Client: The target is an Actinomycetes protein annotated as polyketide cyclase / dehydrase and lipid transport.

Its sequence: MTRWYPLAATDDDFLQTARFRIVHVVNVSTDTGHVWSVLTAHDALVSWARLITASEWTSSRPFGVGTTRTVTLGHGAAALRERFYRWDEGRRMTFTAESASRPGFRRFAEDISLEPTPDGTRLTWTFAVDSAPGFAPILALSLPLLRRVTRGWANALAATALDEPKGTAR

The starting nanobody: QVQLVESGGGLVQAGGSLRLSCAASGSDSSVIVMGWYRQAPGKQRDFLAVINTGGRTIYADSVKGRFTISRDNAKNTAYLQMNSLKVEDTAVYYCAAVFEDAPFPFYWGQGTQVTVSS

Predicted structure:
């Protein structure tokens, strides 16, 4: 039986002030609608994000504020239950992780922003994390690895958006 | 399957020493960070020390000067040298690790009991 540990609520201030922040900016040579369709597909993340081993939307469509998802990482090492508190269709999504299958997180949020550009889309992906008091040292020493892995996710999203035929990712 | 196996626990007199080991196995990937935590009955799991592949360390203030973390990268093994042990060090000691192919979150061992008698 999986035990779930509650996380504290987050807001936009947390996205800017979190002790551990990772931000990736990637230019993608396709429109924001196509990038959005990859992000909201039934198999989003698990089909292209290295080390994500399961991803399940736990809300019915249409998606919006209050949409939920469960994501499993690593060799089953952790799962996160996510709830979106911003949903600007085709432009921006933001979630708080409400619970995790492992202790050690206090707050965790992600923000993905898509900005149209003349040559496509500017994708900005922000990860914001606070740990429980005893876990900050292990996160601090892991941060370079976490930056590398999450950069890979941003690059894989961009690559998937270029390769996906319209209609197969939704 | 990733496994962390702690060893070296036992019964020791106050003022004595123990050396704990944690061997990581079951993954071909590098172990990026290894650490030690402990948990006394009815208490939360407390951070003690962590070390990365380059040898950078962070210690809890409560154990600085008495405990030393080290690692053998070739064996994917971390060690905790515990000197000047006190009765309050009695706990189950847990190894934690972060693997390159599972960076999020780290894995725990099953723990090894350390009992310090007066």
């Amino acid at each position: 039986m999986t035990r779930w540990y509650p996380l504290a609520a987050t807001d936009d201030d947390f996205l800017q002030t979190a002790r551990f922040r990772i931000v990736h900016v990637v230019n993608v040579s396709t429109d924001t609608g196509h990038v959005w369709s990859v992000l909201t597909a039934h198999d989003a993340l698990v089909s292209w994000a290295r080390l994500i081993t399961a991803s399940e939307w736990t809300s019915s469509r249409p998606f919006g504020v209050g949409t939920t998802r469960t994501v499993t990482l690593g060799h089953g090492a952790a799962a996160l239950r996510e709830r979106f508190y911003r949903w600007d269709e085709g432009r921006r999504m933001t979630f708080t992780a409400e619970s995790a299958s492992r202790p050690g997180f206090r707050r965790f949020a992600e923000d993905i922003s898509l900005e149209p550009t003349p040559d496509g889309t500017r994708l900005t992906w922000t990860f914001a994390v606070d740990s429980a008091p005893g876990f900050a040292p292990i996160l601090a020493l892991s941060l370079p690895l976490l930056r590398r892995v999450t950069r890979g996710w941003a690059n894989a999203l961009a690559a998937t958006a270029l390769d996906e035929p319209k209609g197969t990712a939704r | 399957q990733v496994q962390l196996v702690e060893s070296g626990g036992g019964l020791v007199q106050a003022g004595g020493s123990l050396r704990l080991s944690c061997a990581a196995s079951g993954s071909d990937s590098s172990v990026i960070v290894m650490g030690w935590y402990r948990q006394a009955p009815g208490k939360q799991r407390d951070f003690l020390a962590v070390i990365n592949t380059g040898g950078r360390t962070i210690y809890a203030d409560s154990v600085k000067g008495r405990f030393t973390i080290s690692r053998d990268n070739a064996k994917n093994t971390a060690y905790l040298q515990m000197n000047s042990l006190k009765v309050e060090d009695t706990a189950v000691y847990y190894c934690a690790a972060v693997f390159e192919d599972a960076p999020f979150p780290f894995y725990w061992g099953q723990g090894t009991q350390v009992t310090v008698s007066s």

Consultant: Every structure here is a computed model, and every binding outcome is predicted from those models rather than measured.

Client: Numbering sequentially along each chain, the first round changes the binder's isoleucine 58 to leucine, alanine 96 to tryptophan and valine 98 to threonine. Ile58 rests on target Pro137 and Leu141, and Val98 on target Ile138, which Ala96 grazes. What happens to binding?

Consultant: It likely goes down sharply, so the starting design remains the baseline. No reliable pose emerges, leaving the cause unclear.

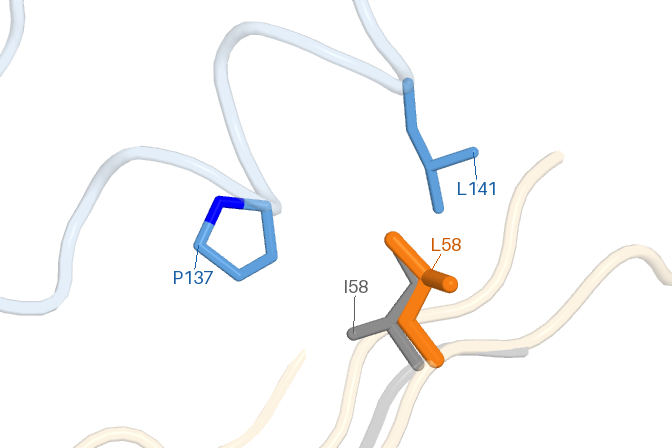
Isoleucine 58 to leucine beside Pro137 and Leu141, with the old side chain gray, the new orange and target residues blue. Only one of the repeated predictions is pictured each time, with dashes for its possible hydrogen bonds; only those that persist from model to model count as bonds in the text.

Client: Next come valine 50 to isoleucine, isoleucine 51 to methionine and proline 103 to serine. Val50 contacts target Pro137, Ile138 and Leu141, Ile51 brushes Leu141, and Pro103 meets target Leu51, Leu145, Leu146 and Val149. Does this variant outperform the baseline?

Consultant: No, it is predicted to underperform badly, with no dependable pose. Polar serine may suit that greasy patch poorly, but its effect isn't isolated.

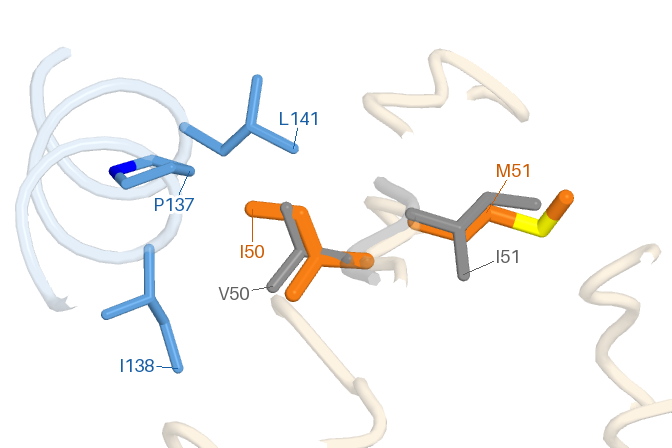
Valine 50 to isoleucine and isoleucine 51 to methionine, near target Pro137, Ile138 and Leu141.

Client: In CDR2, Asn52 skims target Leu141. What's the effect of asparagine 52 to proline?

Consultant: Negative, and strongly so in the prediction. Proline still skims Leu141, but binder Arg56 loses its contact there. Proline's rigid backbone may distort the loop.

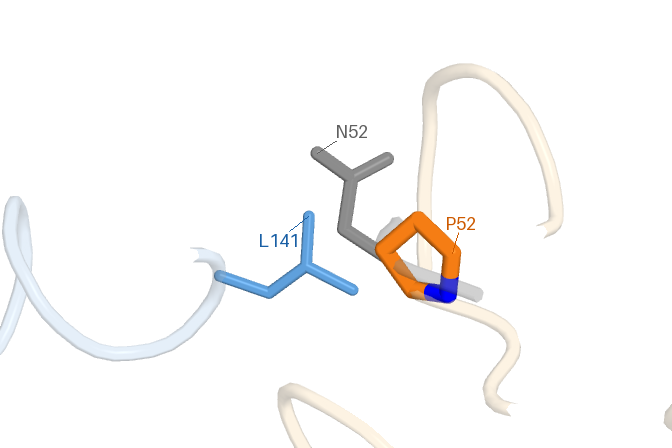
Asparagine 52 to proline, beside target Leu141.

Client: Take valine 33 to tyrosine with aspartate 101 to leucine. Val33, in CDR1, touches target Ile138, Leu141 and Ser142, while Asp101, in CDR3, hydrogen-bonds to target His75. Does the pair reduce binding?

Consultant: Yes, predicted binding falls steeply, and no convincing complex forms. Tyrosine might be too large against the target's helix, though either replacement could be responsible.

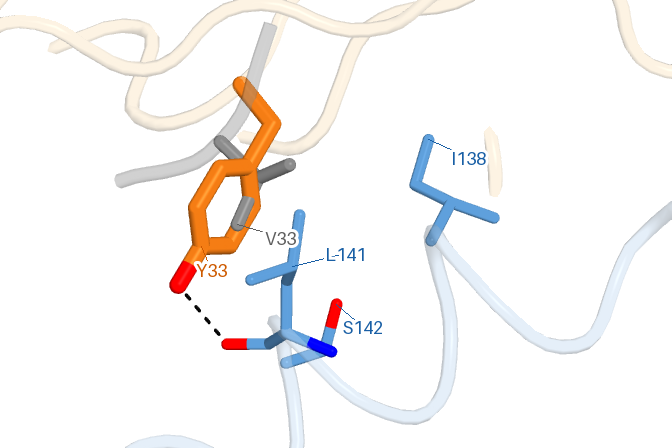
Valine 33 to tyrosine, near target Ile138, Leu141 and Ser142.

Client: Now isoleucine 58 to alanine, glutamate 100 to tryptophan and phenylalanine 106 to histidine. Ile58 covers target Pro137 and Leu141, Glu100 forms a salt bridge with target Arg148, and Phe106 lies against target Phe135 and Ile138. What happens to binding?

Consultant: It likely drops a long way. Trp100 reaches target Leu51 and Leu145, but Ala58 has no stable contact, and His106 only grazes the target's Arg102 and Pro103. Losing both hydrophobic packing and the salt bridge probably outweighs the gain.

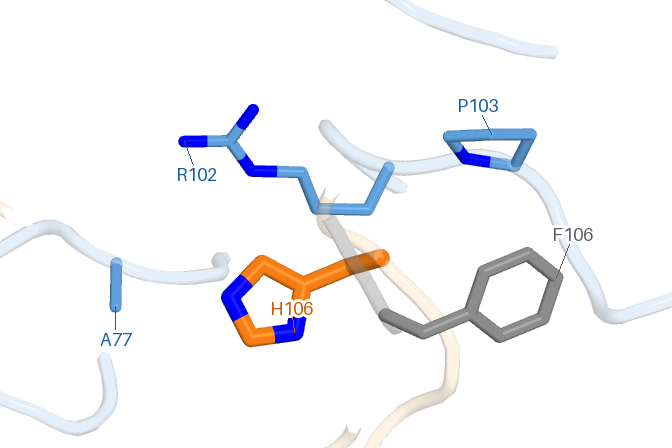
Phenylalanine 106 to histidine near target Ala77, Arg102 and Pro103, with the old binder overlaid on the new pose.

Client: Does glutamate 100 to methionine alone, replacing the partner of target Arg148, outperform the baseline?

Consultant: No, it is expected to underperform. Met100 leans on target Leu145, and binder Phe106 picks up target Gly104, but these apparently cannot replace the charge pairing.

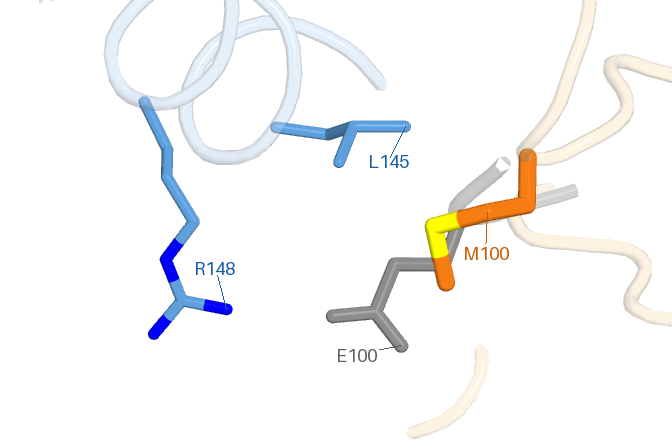
Glutamate 100 to methionine, near target Leu145 and Arg148.

Client: What's the effect of valine 33 to isoleucine with phenylalanine 99 to tyrosine? Val33 sits against target Ile138, Leu141 and Ser142, and Phe99 just reaches target Leu145.

Consultant: Negative, by prediction. Both new residues keep the old contacts, so those don't explain the decline.

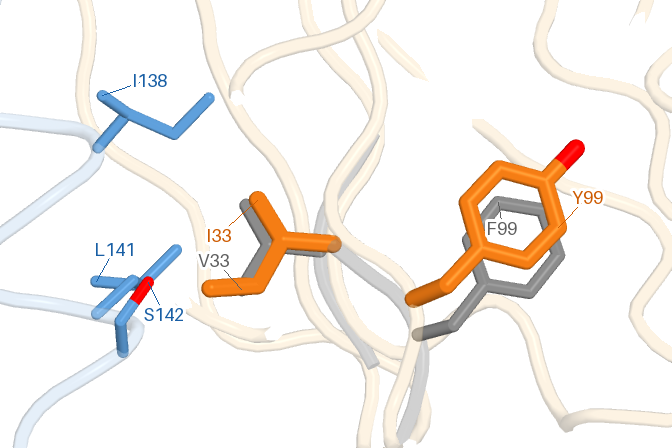
Valine 33 to isoleucine and phenylalanine 99 to tyrosine, with target Ile138, Leu141 and Ser142.

Client: This round has valine 50 to methionine, phenylalanine 99 to tryptophan and alanine 102 to serine. Val50 meets target Pro137, Ile138 and Leu141, Phe99 brushes target Leu145, and Ala102 skims target Leu51, Gly74 and His75. Do they reduce binding?

Consultant: Yes, greatly, in the model. Met50 loses Pro137, while Trp99 still brushes Leu145 and Ser102 only Gly74. Binder Val33 and Arg56 also lose target Ser142 and Leu141 respectively, so the longer methionine may be nudging the helix away.

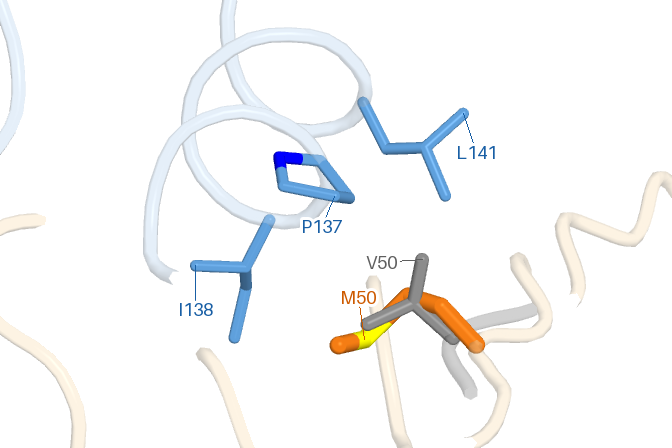
Valine 50 to methionine, near target Pro137, Ile138 and Leu141.

Client: What happens with aspartate 101 to serine, given Asp101's hydrogen bond to target His75?

Consultant: Binding likely stays put, and the baseline keeps aspartate. Ser101 lightly touches target Leu51 and Gly74, and binder Phe106 gains target Gly104. The hydrogen bond seems dispensable.

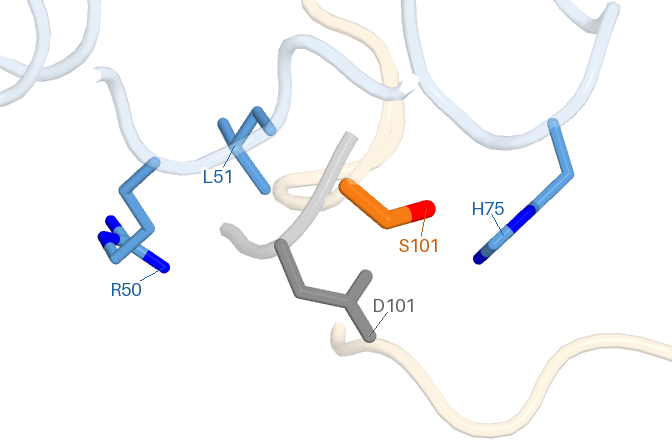
Aspartate 101 to serine, near target Arg50, Leu51 and His75.

Client: Consider valine 50 to tyrosine with isoleucine 58 to glutamate. Both old residues contact target Pro137 and Leu141, and Val50 also Ile138. Does this outperform the baseline?

Consultant: No, it is predicted to fall far short, without a trustworthy pose. Added bulk and charge may both sit badly on this nonpolar surface.

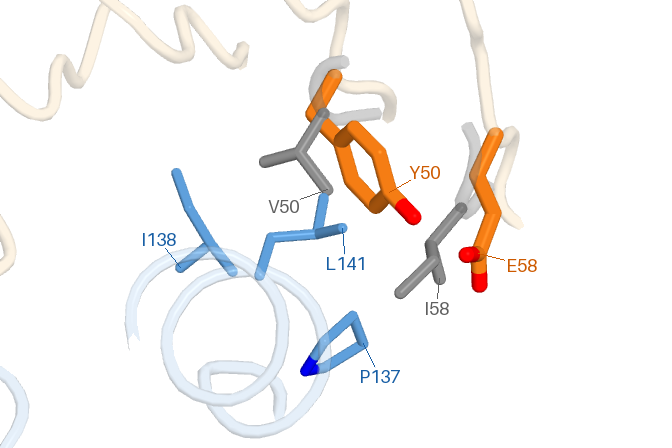
Valine 50 to tyrosine and isoleucine 58 to glutamate, near target Pro137, Ile138 and Leu141.

Client: Next are valine 33 to phenylalanine, valine 98 to tryptophan and proline 105 to isoleucine. Both valines touch target Ile138, Val33 also Leu141 and Ser142, and Pro105 meets target Ala77, Ala78 and Arg102. What's the effect?

Consultant: Strongly negative, in the prediction. The binder cannot be placed with confidence, perhaps because two large aromatics crowd Ile138.

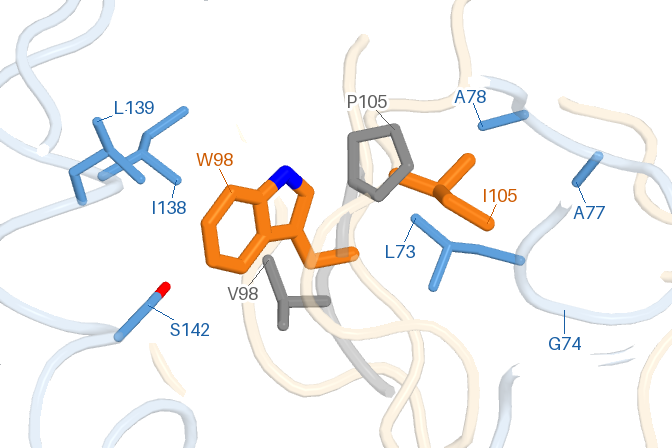
Proline 105 to isoleucine and valine 98 to tryptophan, with target Ala77, Ala78, Ile138 and Ser142.

Client: Ala102 makes only glancing contact with target Leu51, Gly74 and His75. Does alanine 102 to lysine reduce binding?

Consultant: No, it increases predicted binding, and Lys102 joins the baseline. The lysine finds no steady partner and binder Tyr107 loses target Ala77, so the contacts leave the gain unexplained.

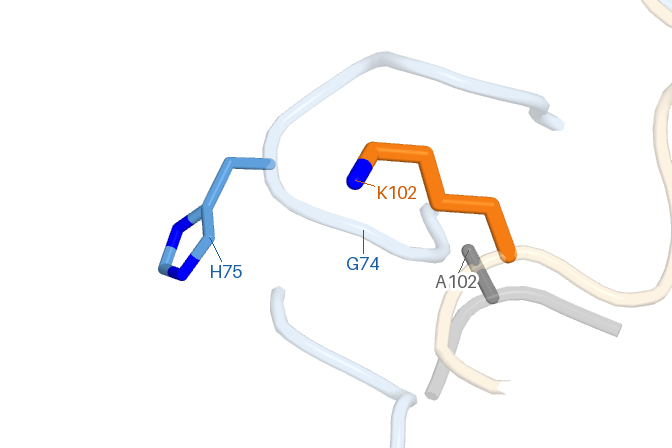
Alanine 102 to lysine, near target Gly74 and His75.

Client: Now isoleucine 32 to phenylalanine with threonine 53 to isoleucine. Ile32, in CDR1, rests on target Leu145, while Thr53 has no consistent contact. What happens to binding?

Consultant: It likely goes up, and both are carried forward. Phe32 spreads across target Ser142, Pro144 and Leu145, while Ile53 still lacks a partner. The ring's broader coverage of the helix is the likelier cause, though neither replacement appears alone.

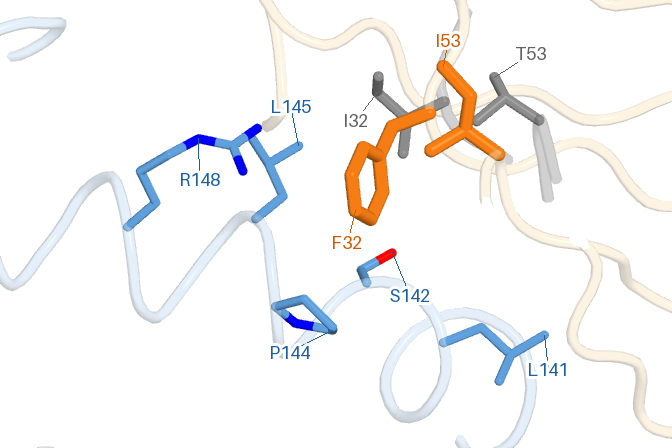
Isoleucine 32 to phenylalanine and threonine 53 to isoleucine, with target Ser142, Pro144 and Leu145.

Client: Within CDR3, take alanine 96 to isoleucine, proline 105 to glutamine and phenylalanine 106 to methionine. Ala96 grazes target Ile138, Pro105 touches target Ala77 and Arg102, and Phe106 meets target Phe135 and Ile138. Does this outperform the baseline?

Consultant: Yes, it is predicted to, and all three enter the baseline. Ile96 settles against Ile138, Gln105 keeps Ala77, and Met106 keeps both partners. Binder Tyr37 gains Ile138 as Val33 and Val98 release it. Binder Asn52 now hydrogen-bonds to target Leu141's backbone, and binder Phe104 reaches target Leu51. Repacking around Ile138 may explain the gain, but the credit belongs to the group.

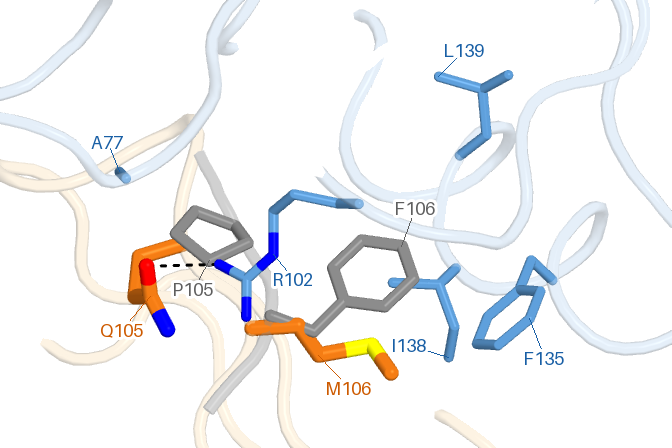
Phenylalanine 106 to methionine and proline 105 to glutamine, near target Ala77, Arg102, Phe135 and Ile138.

Client: What's the effect of isoleucine 58 to glutamate with aspartate 101 to glycine? Ile58 lies on target Pro137 and Leu141, and Asp101 now only brushes target Leu51.

Consultant: Negative, as modelled. The same contacts persist, but a charge against nonpolar residues may be costly, and glycine may loosen the loop.

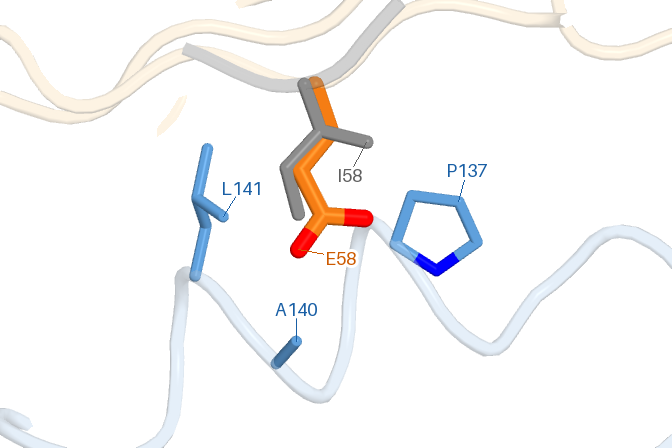
Isoleucine 58 to glutamate, near target Pro137, Ala140 and Leu141.

Client: Ile96 contacts target Ile138, and Gln105 target Ala77. Does isoleucine 96 to leucine with glutamine 105 to isoleucine reduce binding?

Consultant: Yes, it is expected to. Leu96 keeps Ile138, and Ile105 adds target Ala78 and Arg102. Binder Tyr37 and Trp108 gain target Phe135, and binder Glu100 gains target Leu145, while binder Phe104 loses target Leu51. That loss might matter, since more contacts need not mean a better fit.

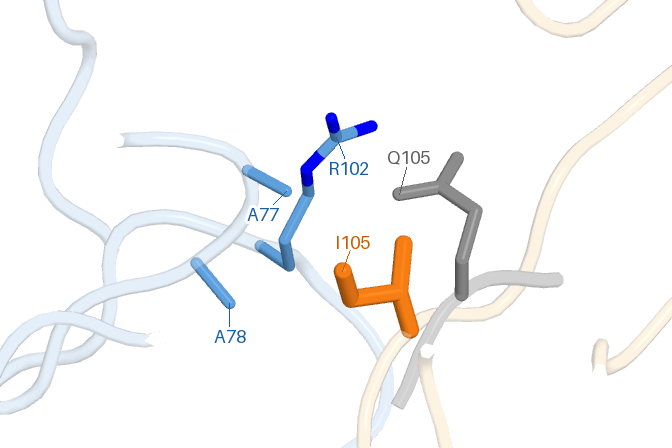
Glutamine 105 to isoleucine, near target Ala77, Ala78 and Arg102.

Client: Asn52 sits against target Leu141 and hydrogen-bonds to its backbone. What happens with asparagine 52 to tyrosine?

Consultant: Binding likely plunges. No credible pose results, plausibly because the bulky ring cannot fit where the small amide does.

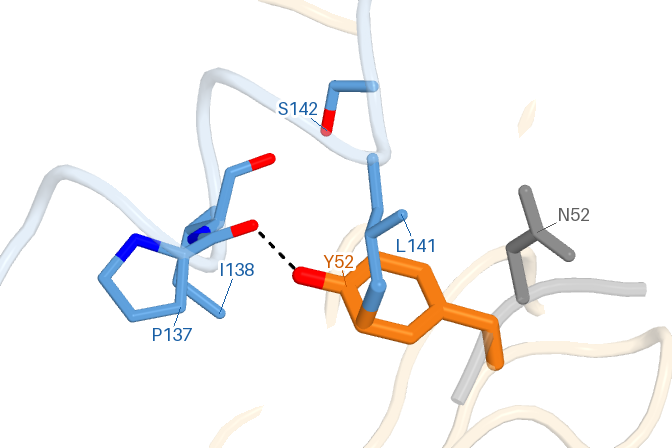
Asparagine 52 to tyrosine, near target Pro137, Ile138, Leu141 and Ser142.

Client: Take phenylalanine 32 to tryptophan with arginine 56 to tyrosine. Phe32 covers target Ser142, Pro144 and Leu145, and Arg56 leans on target Leu141. Does this outperform the baseline?

Consultant: No, they are predicted to perform alike, so the baseline stands. Trp32 keeps Pro144 and Leu145 and hydrogen-bonds to Leu141's backbone, while binder Asn52 loses that bond. Tyr56 only grazes Leu141, and binder Val33 loses Ser142. Gains and losses seem to cancel.

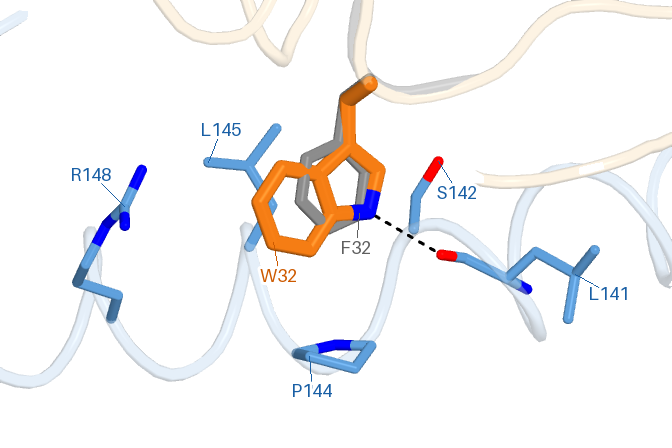
Phenylalanine 32 to tryptophan, near target Leu141, Ser142, Pro144 and Leu145.

Client: Which design ranks best overall?

Consultant: The one carrying Phe32, Ile53, Ile96, Lys102, Gln105 and Met106. It is predicted to bind far better than the start, with a confidently modelled interface.

Its sequence: QVQLVESGGGLVQAGGSLRLSCAASGSDSSVFVMGWYRQAPGKQRDFLAVINIGGRTIYADSVKGRFTISRDNAKNTAYLQMNSLKVEDTAVYYCIAVFEDKPFQMYWGQGTQVTVSS

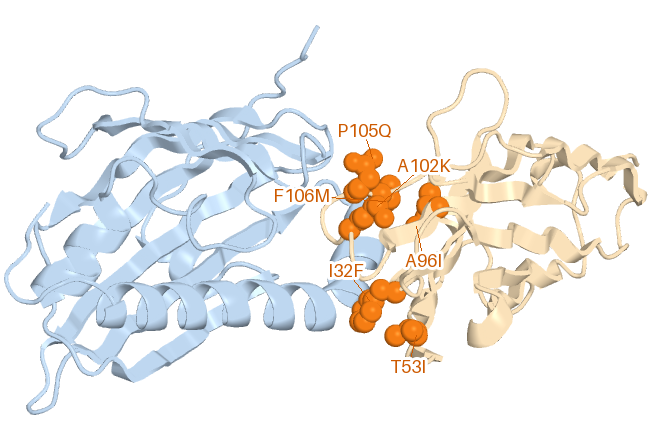
The whole final complex, target pale blue and binder pale orange, with side chains that differ from the start as orange spheres.

Client: What does this target want from a binder?

Consultant: The predictions favor closely fitted hydrophobic cover for the target's helical stretch from Gly134 to Trp153. On the binder, that means an aromatic at 32, compact valines at 33 and 50, isoleucines at 58 and 96, and methionine at 106, though most of these are judged in combination. Binder Pro103 and Phe104 cover the patch around target Leu51, Leu145 and Leu146, and framework Tyr37 and Phe47 meet target Gly134 and Pro137 respectively.

They also favor two polar binder residues: Glu100 opposite target Arg148, and Asn52 beside target Leu141's backbone. They weigh against replacing either, and against combinations that put bulk at binder positions 33, 50 or 98, or a negative charge at 58.